# Mutating an antibody against the Pam3 plug protein gp18

The target is the cyanophage baseplate Pam3 plug gp18 domain-containing protein: MKGIPLKPVPSQTLSVLLNGQNCQISVFQKSTGVYLDLYLNNSPIVSAVLCHDRVRLVRSDYLGFVGDLTFVDTQGHADPEYTGLGSRFVLAYMEPLEL

The starting antibody Fv, numbered sequentially along each chain: VH: EVQLVESGGGLVQPGGSLRLSCAASGFTFSDHYMNWVRQAPGKGLEWVGEIRNKAKGYTTHYAESVKGRFTISRDDSKNSLYLQMNSLKTEDTAVYYCARLPRGPYDWFIPDYEKSPWGQGTTVTVSS VL: DIVMTQTPLSLSVTPGQPASISCKSSQSLQAIPNLYYLNWVLQKPGQSPQRLIYEGSHRSSGVPDRFSGSGSGTDFTLKISRVEAEDVGVYYCMQTKDLPTFGQGTKLEIK

All structures and outcomes here are computed predictions, not laboratory measurements.

## Round 1: heavy proline 105 to lysine, heavy aspartate 112 to proline, light isoleucine 32 to leucine

Heavy Pro105 rests on target Glu98 and Leu99, heavy Asp112 on target His77, and light Ile32 on target Met1, Lys2, Val72, Val90 and Ala92. How does the variant compare with our reference, the starting design?

It is predicted to bind comparably, so the reference stays. Heavy Lys105 keeps target Glu98, heavy Pro112 makes no lasting contact, and light Leu32 loses only target Lys2. Leucine probably covers this hydrophobic patch much as isoleucine does.

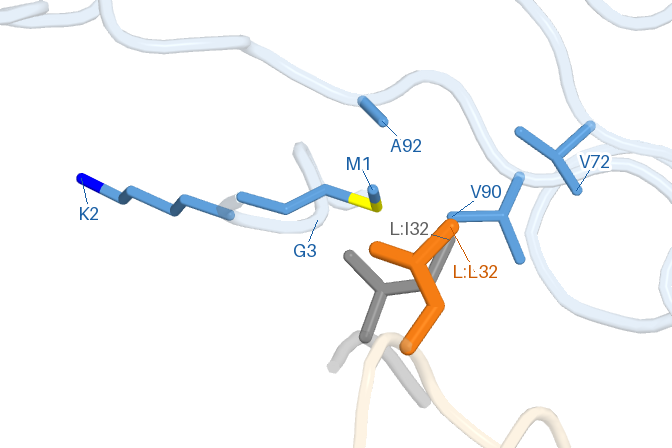
Light isoleucine 32 (gray) to leucine (orange), with target Met1, Val72, Val90 and Ala92 (blue). Throughout, dashed lines are the polar contacts of just the one model drawn; the text counts only contacts that most of the models share.

## Round 2: heavy phenylalanine 109 to leucine, heavy aspartate 112 to serine, light glutamate 55 to methionine

Heavy Phe109 lies across target Arg54, Arg56, Thr70 and Met94. Heavy Asp112 meets target His77, and light Glu55 forms a salt bridge with target Arg54. Is this variant worth synthesizing for tighter binding?

No, it is predicted to bind worse. Heavy Leu109 and light Met55 touch only target Arg54, and heavy Ser112 grazes target His77. Losing either the ring or the charge pair could be responsible.

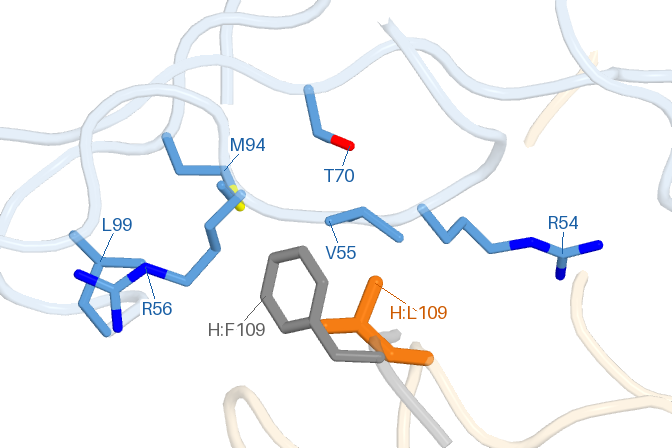
Heavy phenylalanine 109 to leucine, with target Arg54, Arg56, Thr70 and Met94.

## Round 3: heavy lysine 56 to phenylalanine, heavy aspartate 112 to alanine

Heavy Lys56 hydrogen-bonds to the backbone of target Leu97 and Leu99, while heavy Asp112 touches target His77. Is this a worse binder?

Yes, far worse in the prediction. No reliable pose emerges, so contacts cannot explain it, although phenylalanine cannot donate lysine's side-chain hydrogen bonds.

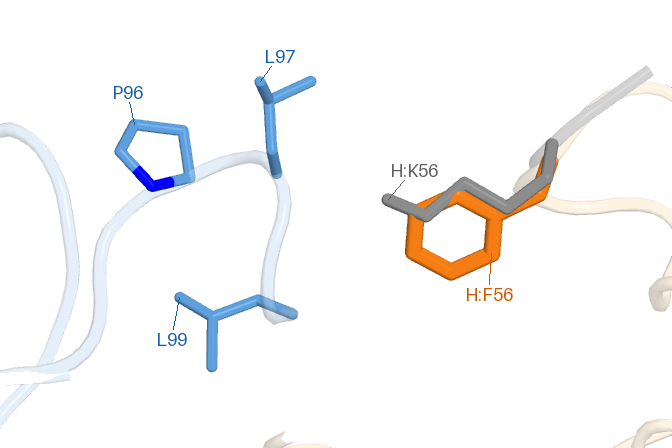
Heavy lysine 56 to phenylalanine, laid onto the earlier pose, with target Pro96, Leu97 and Leu99.

## Round 4: light alanine 31 to valine, light histidine 58 to phenylalanine

Light Ala31 touches target Met1. Light His58 hydrogen-bonds to the backbone of target Asp73 and leans on target Thr74. Gain, loss or neutral?

A predicted loss. Light Val31 keeps target Met1, while light Phe58 shifts to target Gln75 and Gly76. The missing hydrogen bond may matter, as may light Ile32 leaving target Ala92.

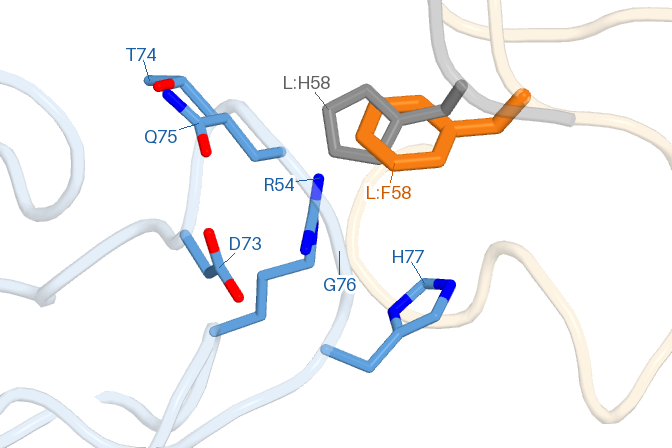
Light histidine 58 to phenylalanine, with target Asp73 through His77.

## Round 5: heavy phenylalanine 109 to isoleucine

Only the ring spanning target Arg54, Arg56, Thr70 and Met94 changes. How does binding compare with the reference?

It is computed to be worse. Heavy Ile109 holds no stable contact. Hydrophobicity alone seems insufficient, perhaps because a flat ring reaches farther and lies well against arginines.

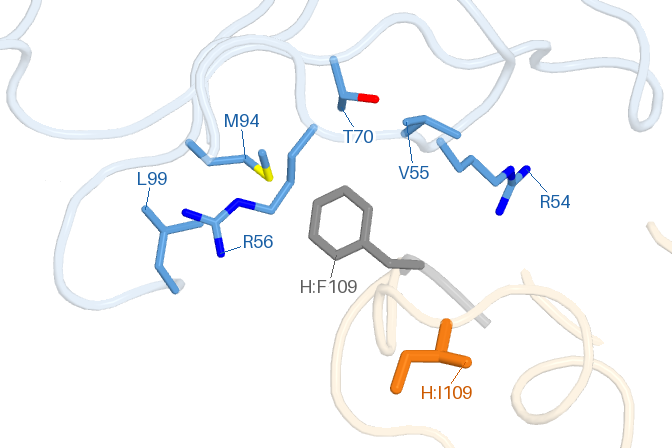
Heavy phenylalanine 109 to isoleucine, with target Arg54, Arg56, Thr70 and Met94.

## Round 6: heavy tyrosine 106 to glutamine, light histidine 58 to asparagine

Heavy Tyr106 only brushes target Leu99, while light His58 engages target Asp73 and Thr74. Is this pair worth making?

Yes, predicted binding is far better, and this becomes the reference. Heavy Gln106 settles against target Glu98 with a hydrogen bond between their backbones, while light Asn58 only skims the target. Heavy Trp108 gains target Arg54 and Thr70, and heavy Tyr113 hydrogen-bonds to target Arg54. The CDR-H3 loop may sit better, but neither mutation can be credited alone.

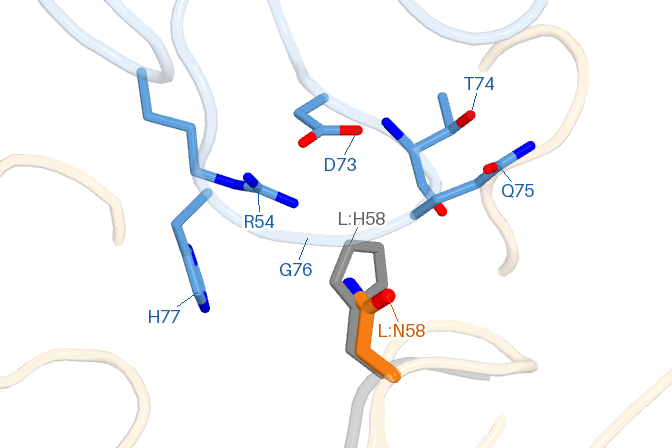
Light histidine 58 to asparagine, with target Arg54 and Asp73 through His77.

## Round 7: light asparagine 58 to leucine

Light Asn58 skims target Arg54 and Asp73 through Gly76. Does leucine make a worse binder?

No, it is predicted to bind better and becomes the reference. Light Leu58 nestles against target Gln75 and Gly76. That closer fit plausibly helps here, even though heavy Gln106 loses its hydrogen bond and packing with target Glu98.

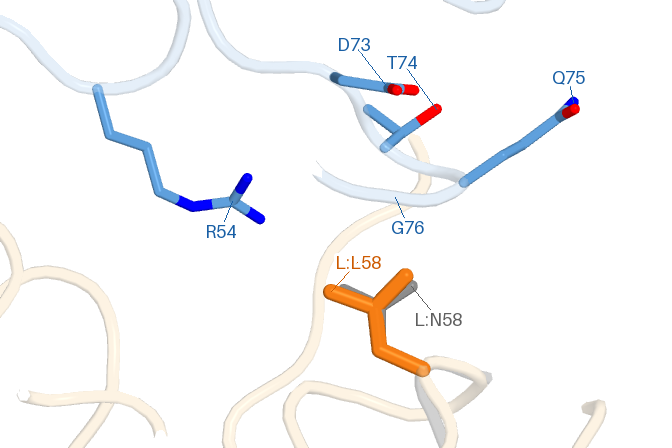
Light asparagine 58 to leucine, with target Asp73 through Gly76.

## Round 8: heavy glycine 104 to arginine, heavy glutamate 114 to proline, light leucine 58 to asparagine

Heavy Gly104 has no lasting contact, heavy Glu114 grazes target His77, and light Leu58 rests on target Gln75 and Gly76. Would you call this gain, loss or neutral?

A large predicted loss. Heavy Arg104 and Pro114 find no steady partner, light Asn58 touches faintly, and heavy Tyr113 loses its hydrogen bond to target Arg54 and its packing on target His77. Proline's rigid backbone may displace that neighboring tyrosine.

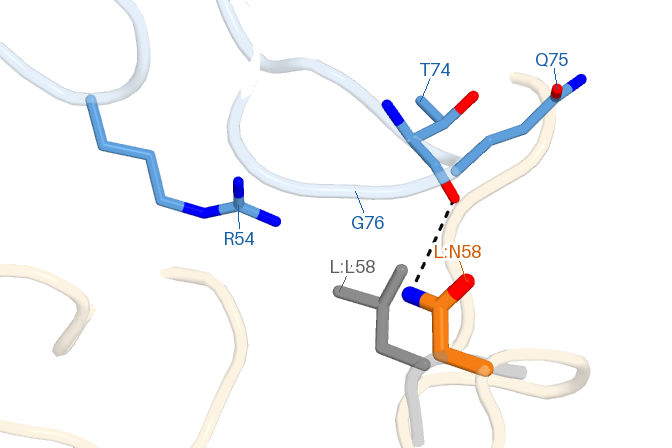
Light leucine 58 to asparagine, with target Thr74, Gln75 and Gly76.

## Round 9: light serine 57 to arginine, light leucine 58 to glycine

Light Ser57 brushes target Thr74, and light Leu58 covers target Gln75 and Gly76. How does the variant compare?

Modelled binding is worse. Light Arg57 still only brushes target Thr74, and light Gly58 scarcely reaches the target. Glycine probably gives up packing that arginine does not replace.

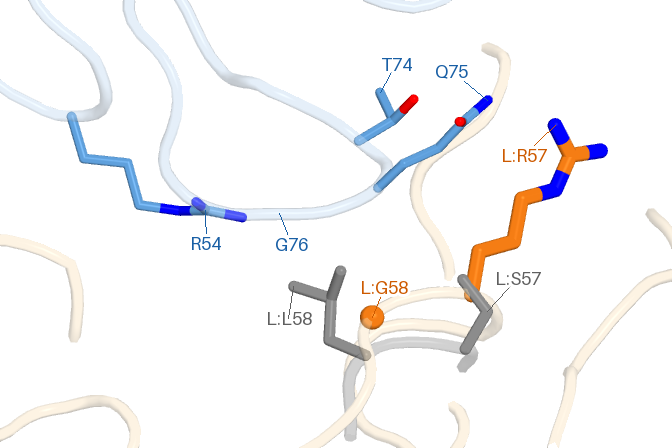
Light serine 57 to arginine and leucine 58 to glycine, with target Thr74 through Gly76.

## Round 10: heavy phenylalanine 109 to aspartate, light alanine 31 to tyrosine, light leucine 58 to glutamine

Heavy Phe109 now spans target Arg54, Val55, Arg56, Thr70, Met94 and Leu99. Light Ala31 grazes target Met1, and light Leu58 meets target Gln75 and Gly76. Is this one worth synthesizing?

No, it is expected to bind far worse. Light Tyr31 presses on target Met1 and light Gln58 hydrogen-bonds to the backbone of target Thr74, but heavy Asp109 hardly reaches target Arg56. Even beside arginines, a negative charge seems a poor substitute for the ring.

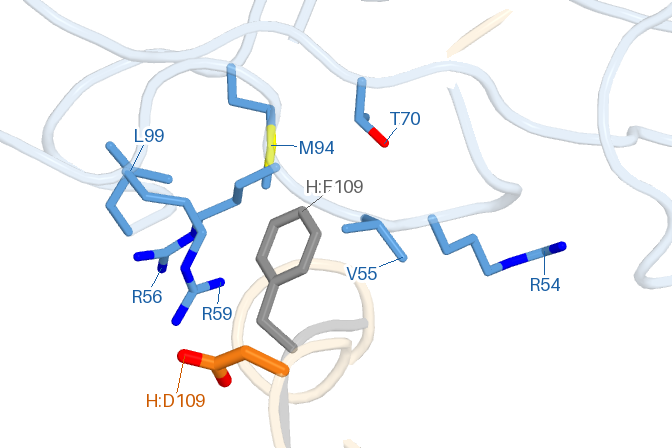
Heavy phenylalanine 109 to aspartate, with target Arg54, Arg56, Arg59 and Met94.

## Round 11: light leucine 35 to phenylalanine, light glutamate 55 to glutamine

Light Leu35 sits on target Val72 and Thr74, and light Glu55 pairs with target Arg54. Does binding suffer?

Yes, it is predicted to weaken. Light Phe35 keeps only target Val72, and light Gln55 trades the salt bridge for a hydrogen bond. Added bulk or lost charge could explain it.

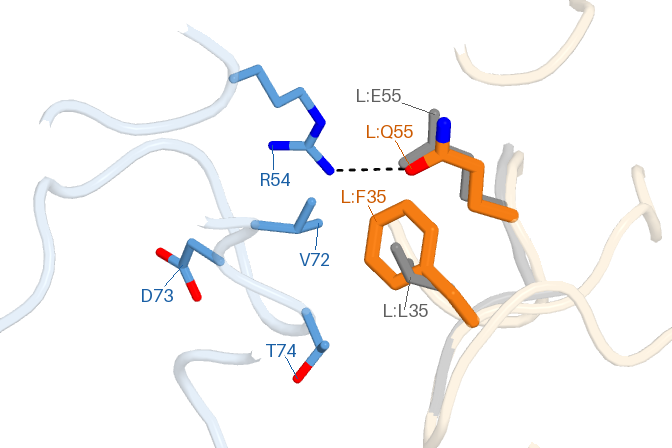
Light leucine 35 to phenylalanine and glutamate 55 to glutamine, with target Arg54, Val72 and Thr74.

## Round 12: heavy glutamine 106 to tyrosine, heavy lysine 115 to valine, light proline 33 to glutamine

Heavy Gln106 grazes target Glu98, heavy Lys115 has no stable contact, and light Pro33 skims target Gly3, Thr74 and Val90. Gain, loss or neutral?

A computed loss. Heavy Tyr106 settles on target Leu99, and light Gln33 on target Thr74 and Val90. However, heavy Trp108, light Ile32 and light Asn34 lose target Thr70, Val72 and Thr74, respectively. The new contacts may come at their neighbors' expense.

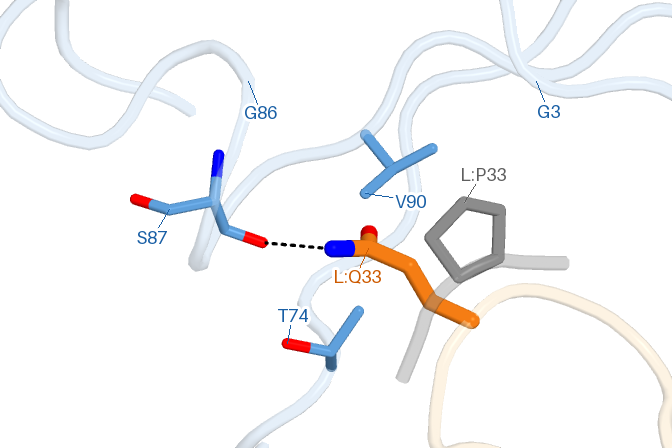
Light proline 33 to glutamine, with target Gly3, Thr74 and Val90.

## Round 13: heavy glutamate 114 to serine, light isoleucine 32 to valine, light leucine 35 to phenylalanine

Heavy Glu114 brushes target His77. Light Ile32 covers target Met1, Val72, Val90 and Ala92, and light Leu35 meets target Val72 and Thr74. How does this compare with the reference?

It is predicted to bind worse. Heavy Ser114 still brushes target His77, light Val32 gains target Gly3 but loses Val72 and Ala92, and light Phe35 again loses target Thr74. Valine may be too short for this patch.

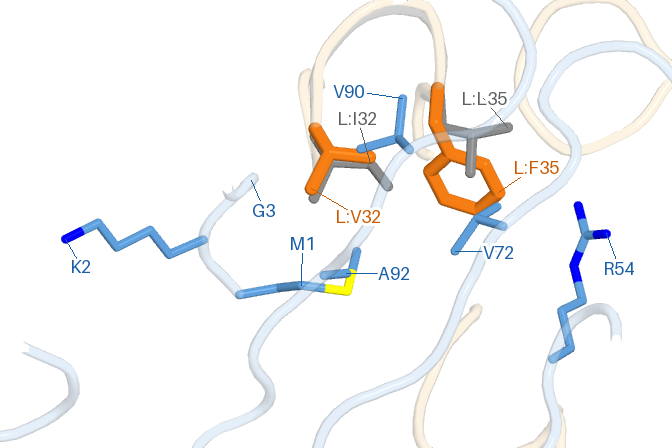
Light isoleucine 32 to valine and leucine 35 to phenylalanine, with target Met1, Val72, Val90 and Ala92.

## Round 14: heavy phenylalanine 109 to isoleucine

This mutation returns in the current reference, whose ring contacts target Arg54 through Arg56, Thr70, Met94 and Leu99. Is it worth making now?

No, expected binding is worse again. Heavy Ile109 retains only target Arg56, supporting the idea that this surface favors a broad ring.

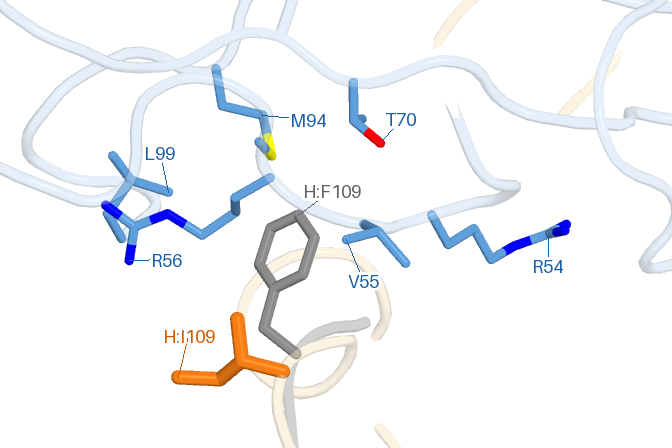
Heavy phenylalanine 109 to isoleucine, with target Arg54, Arg56, Met94 and Leu99.

## Round 15: heavy glycine 104 to arginine, heavy isoleucine 110 to leucine, light leucine 58 to asparagine

Heavy Gly104 and Ile110 lack lasting contacts, while light Leu58 rests on target Gln75 and Gly76. Is this a worse binder?

No, it is predicted to bind better and becomes the reference. Heavy Arg104 grazes target Met1, heavy Leu110 has no steady partner, and light Asn58 touches faintly. Nearby, heavy Pro105 gains target Met94 and Glu98, and heavy Gln106 gains target Leu99.

The mutated residues' own contacts do not explain the gain, which may reflect a reshaped loop. Round 8 shares two of these mutations, so heavy Pro114 probably hurts there, heavy Leu110 helps here, or both.

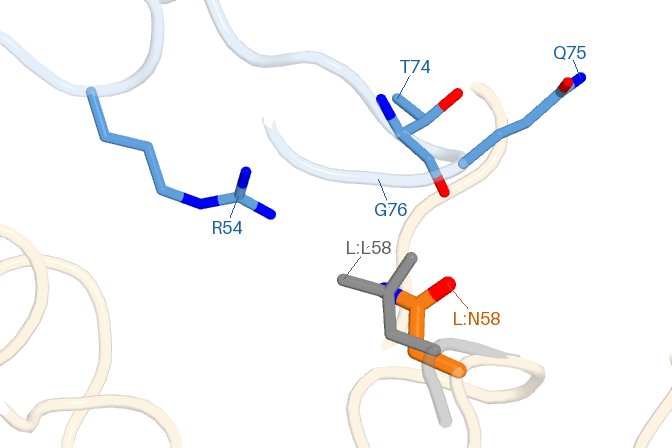
Light leucine 58 to asparagine, with target Arg54, Thr74 and Gln75.

## What does this target want from a binder?

The round 15 design is the best overall, predicted to bind far better than the start. It carries heavy glycine 104 to arginine, tyrosine 106 to glutamine and isoleucine 110 to leucine, plus light histidine 58 to asparagine.

Its sequence: VH: EVQLVESGGGLVQPGGSLRLSCAASGFTFSDHYMNWVRQAPGKGLEWVGEIRNKAKGYTTHYAESVKGRFTISRDDSKNSLYLQMNSLKTEDTAVYYCARLPRRPQDWFLPDYEKSPWGQGTTVTVSS VL: DIVMTQTPLSLSVTPGQPASISCKSSQSLQAIPNLYYLNWVLQKPGQSPQRLIYEGSNRSSGVPDRFSGSGSGTDFTLKISRVEAEDVGVYYCMQTKDLPTFGQGTKLEIK

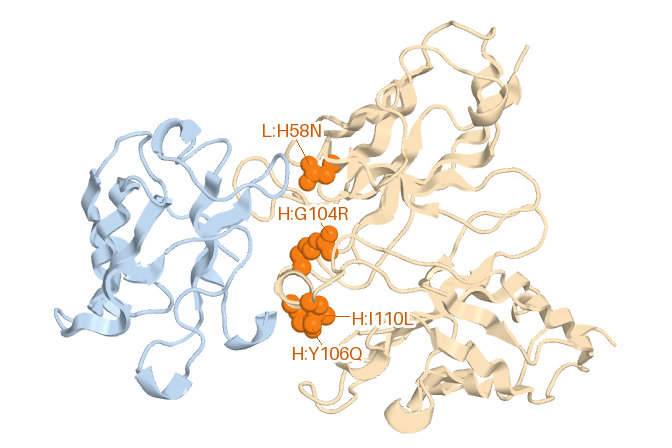
The final complex, with the target pale blue, the binder pale orange and the mutated side chains as orange spheres.

The predictions favor an aromatic ring at heavy 109, against target Arg54, Arg56 and Met94. Heavy Trp108, heavy Tyr113 and an acidic light Glu55 also surround target Arg54, while heavy Lys56 donates hydrogen bonds to the target's C-terminal backbone. Aliphatic side chains suit the patch around target Val72, with isoleucine or perhaps leucine at light 32 and leucine at light 35. The best designs carry glutamine at heavy 106 and either leucine or asparagine at light 58, depending on the accompanying mutations.

The predictions most clearly disfavor giving up the ring at heavy 109. With less certainty, because these come only in combinations, they also disfavor phenylalanine at heavy 56 or light 35, valine at light 32, an uncharged light 55 and proline at heavy 114.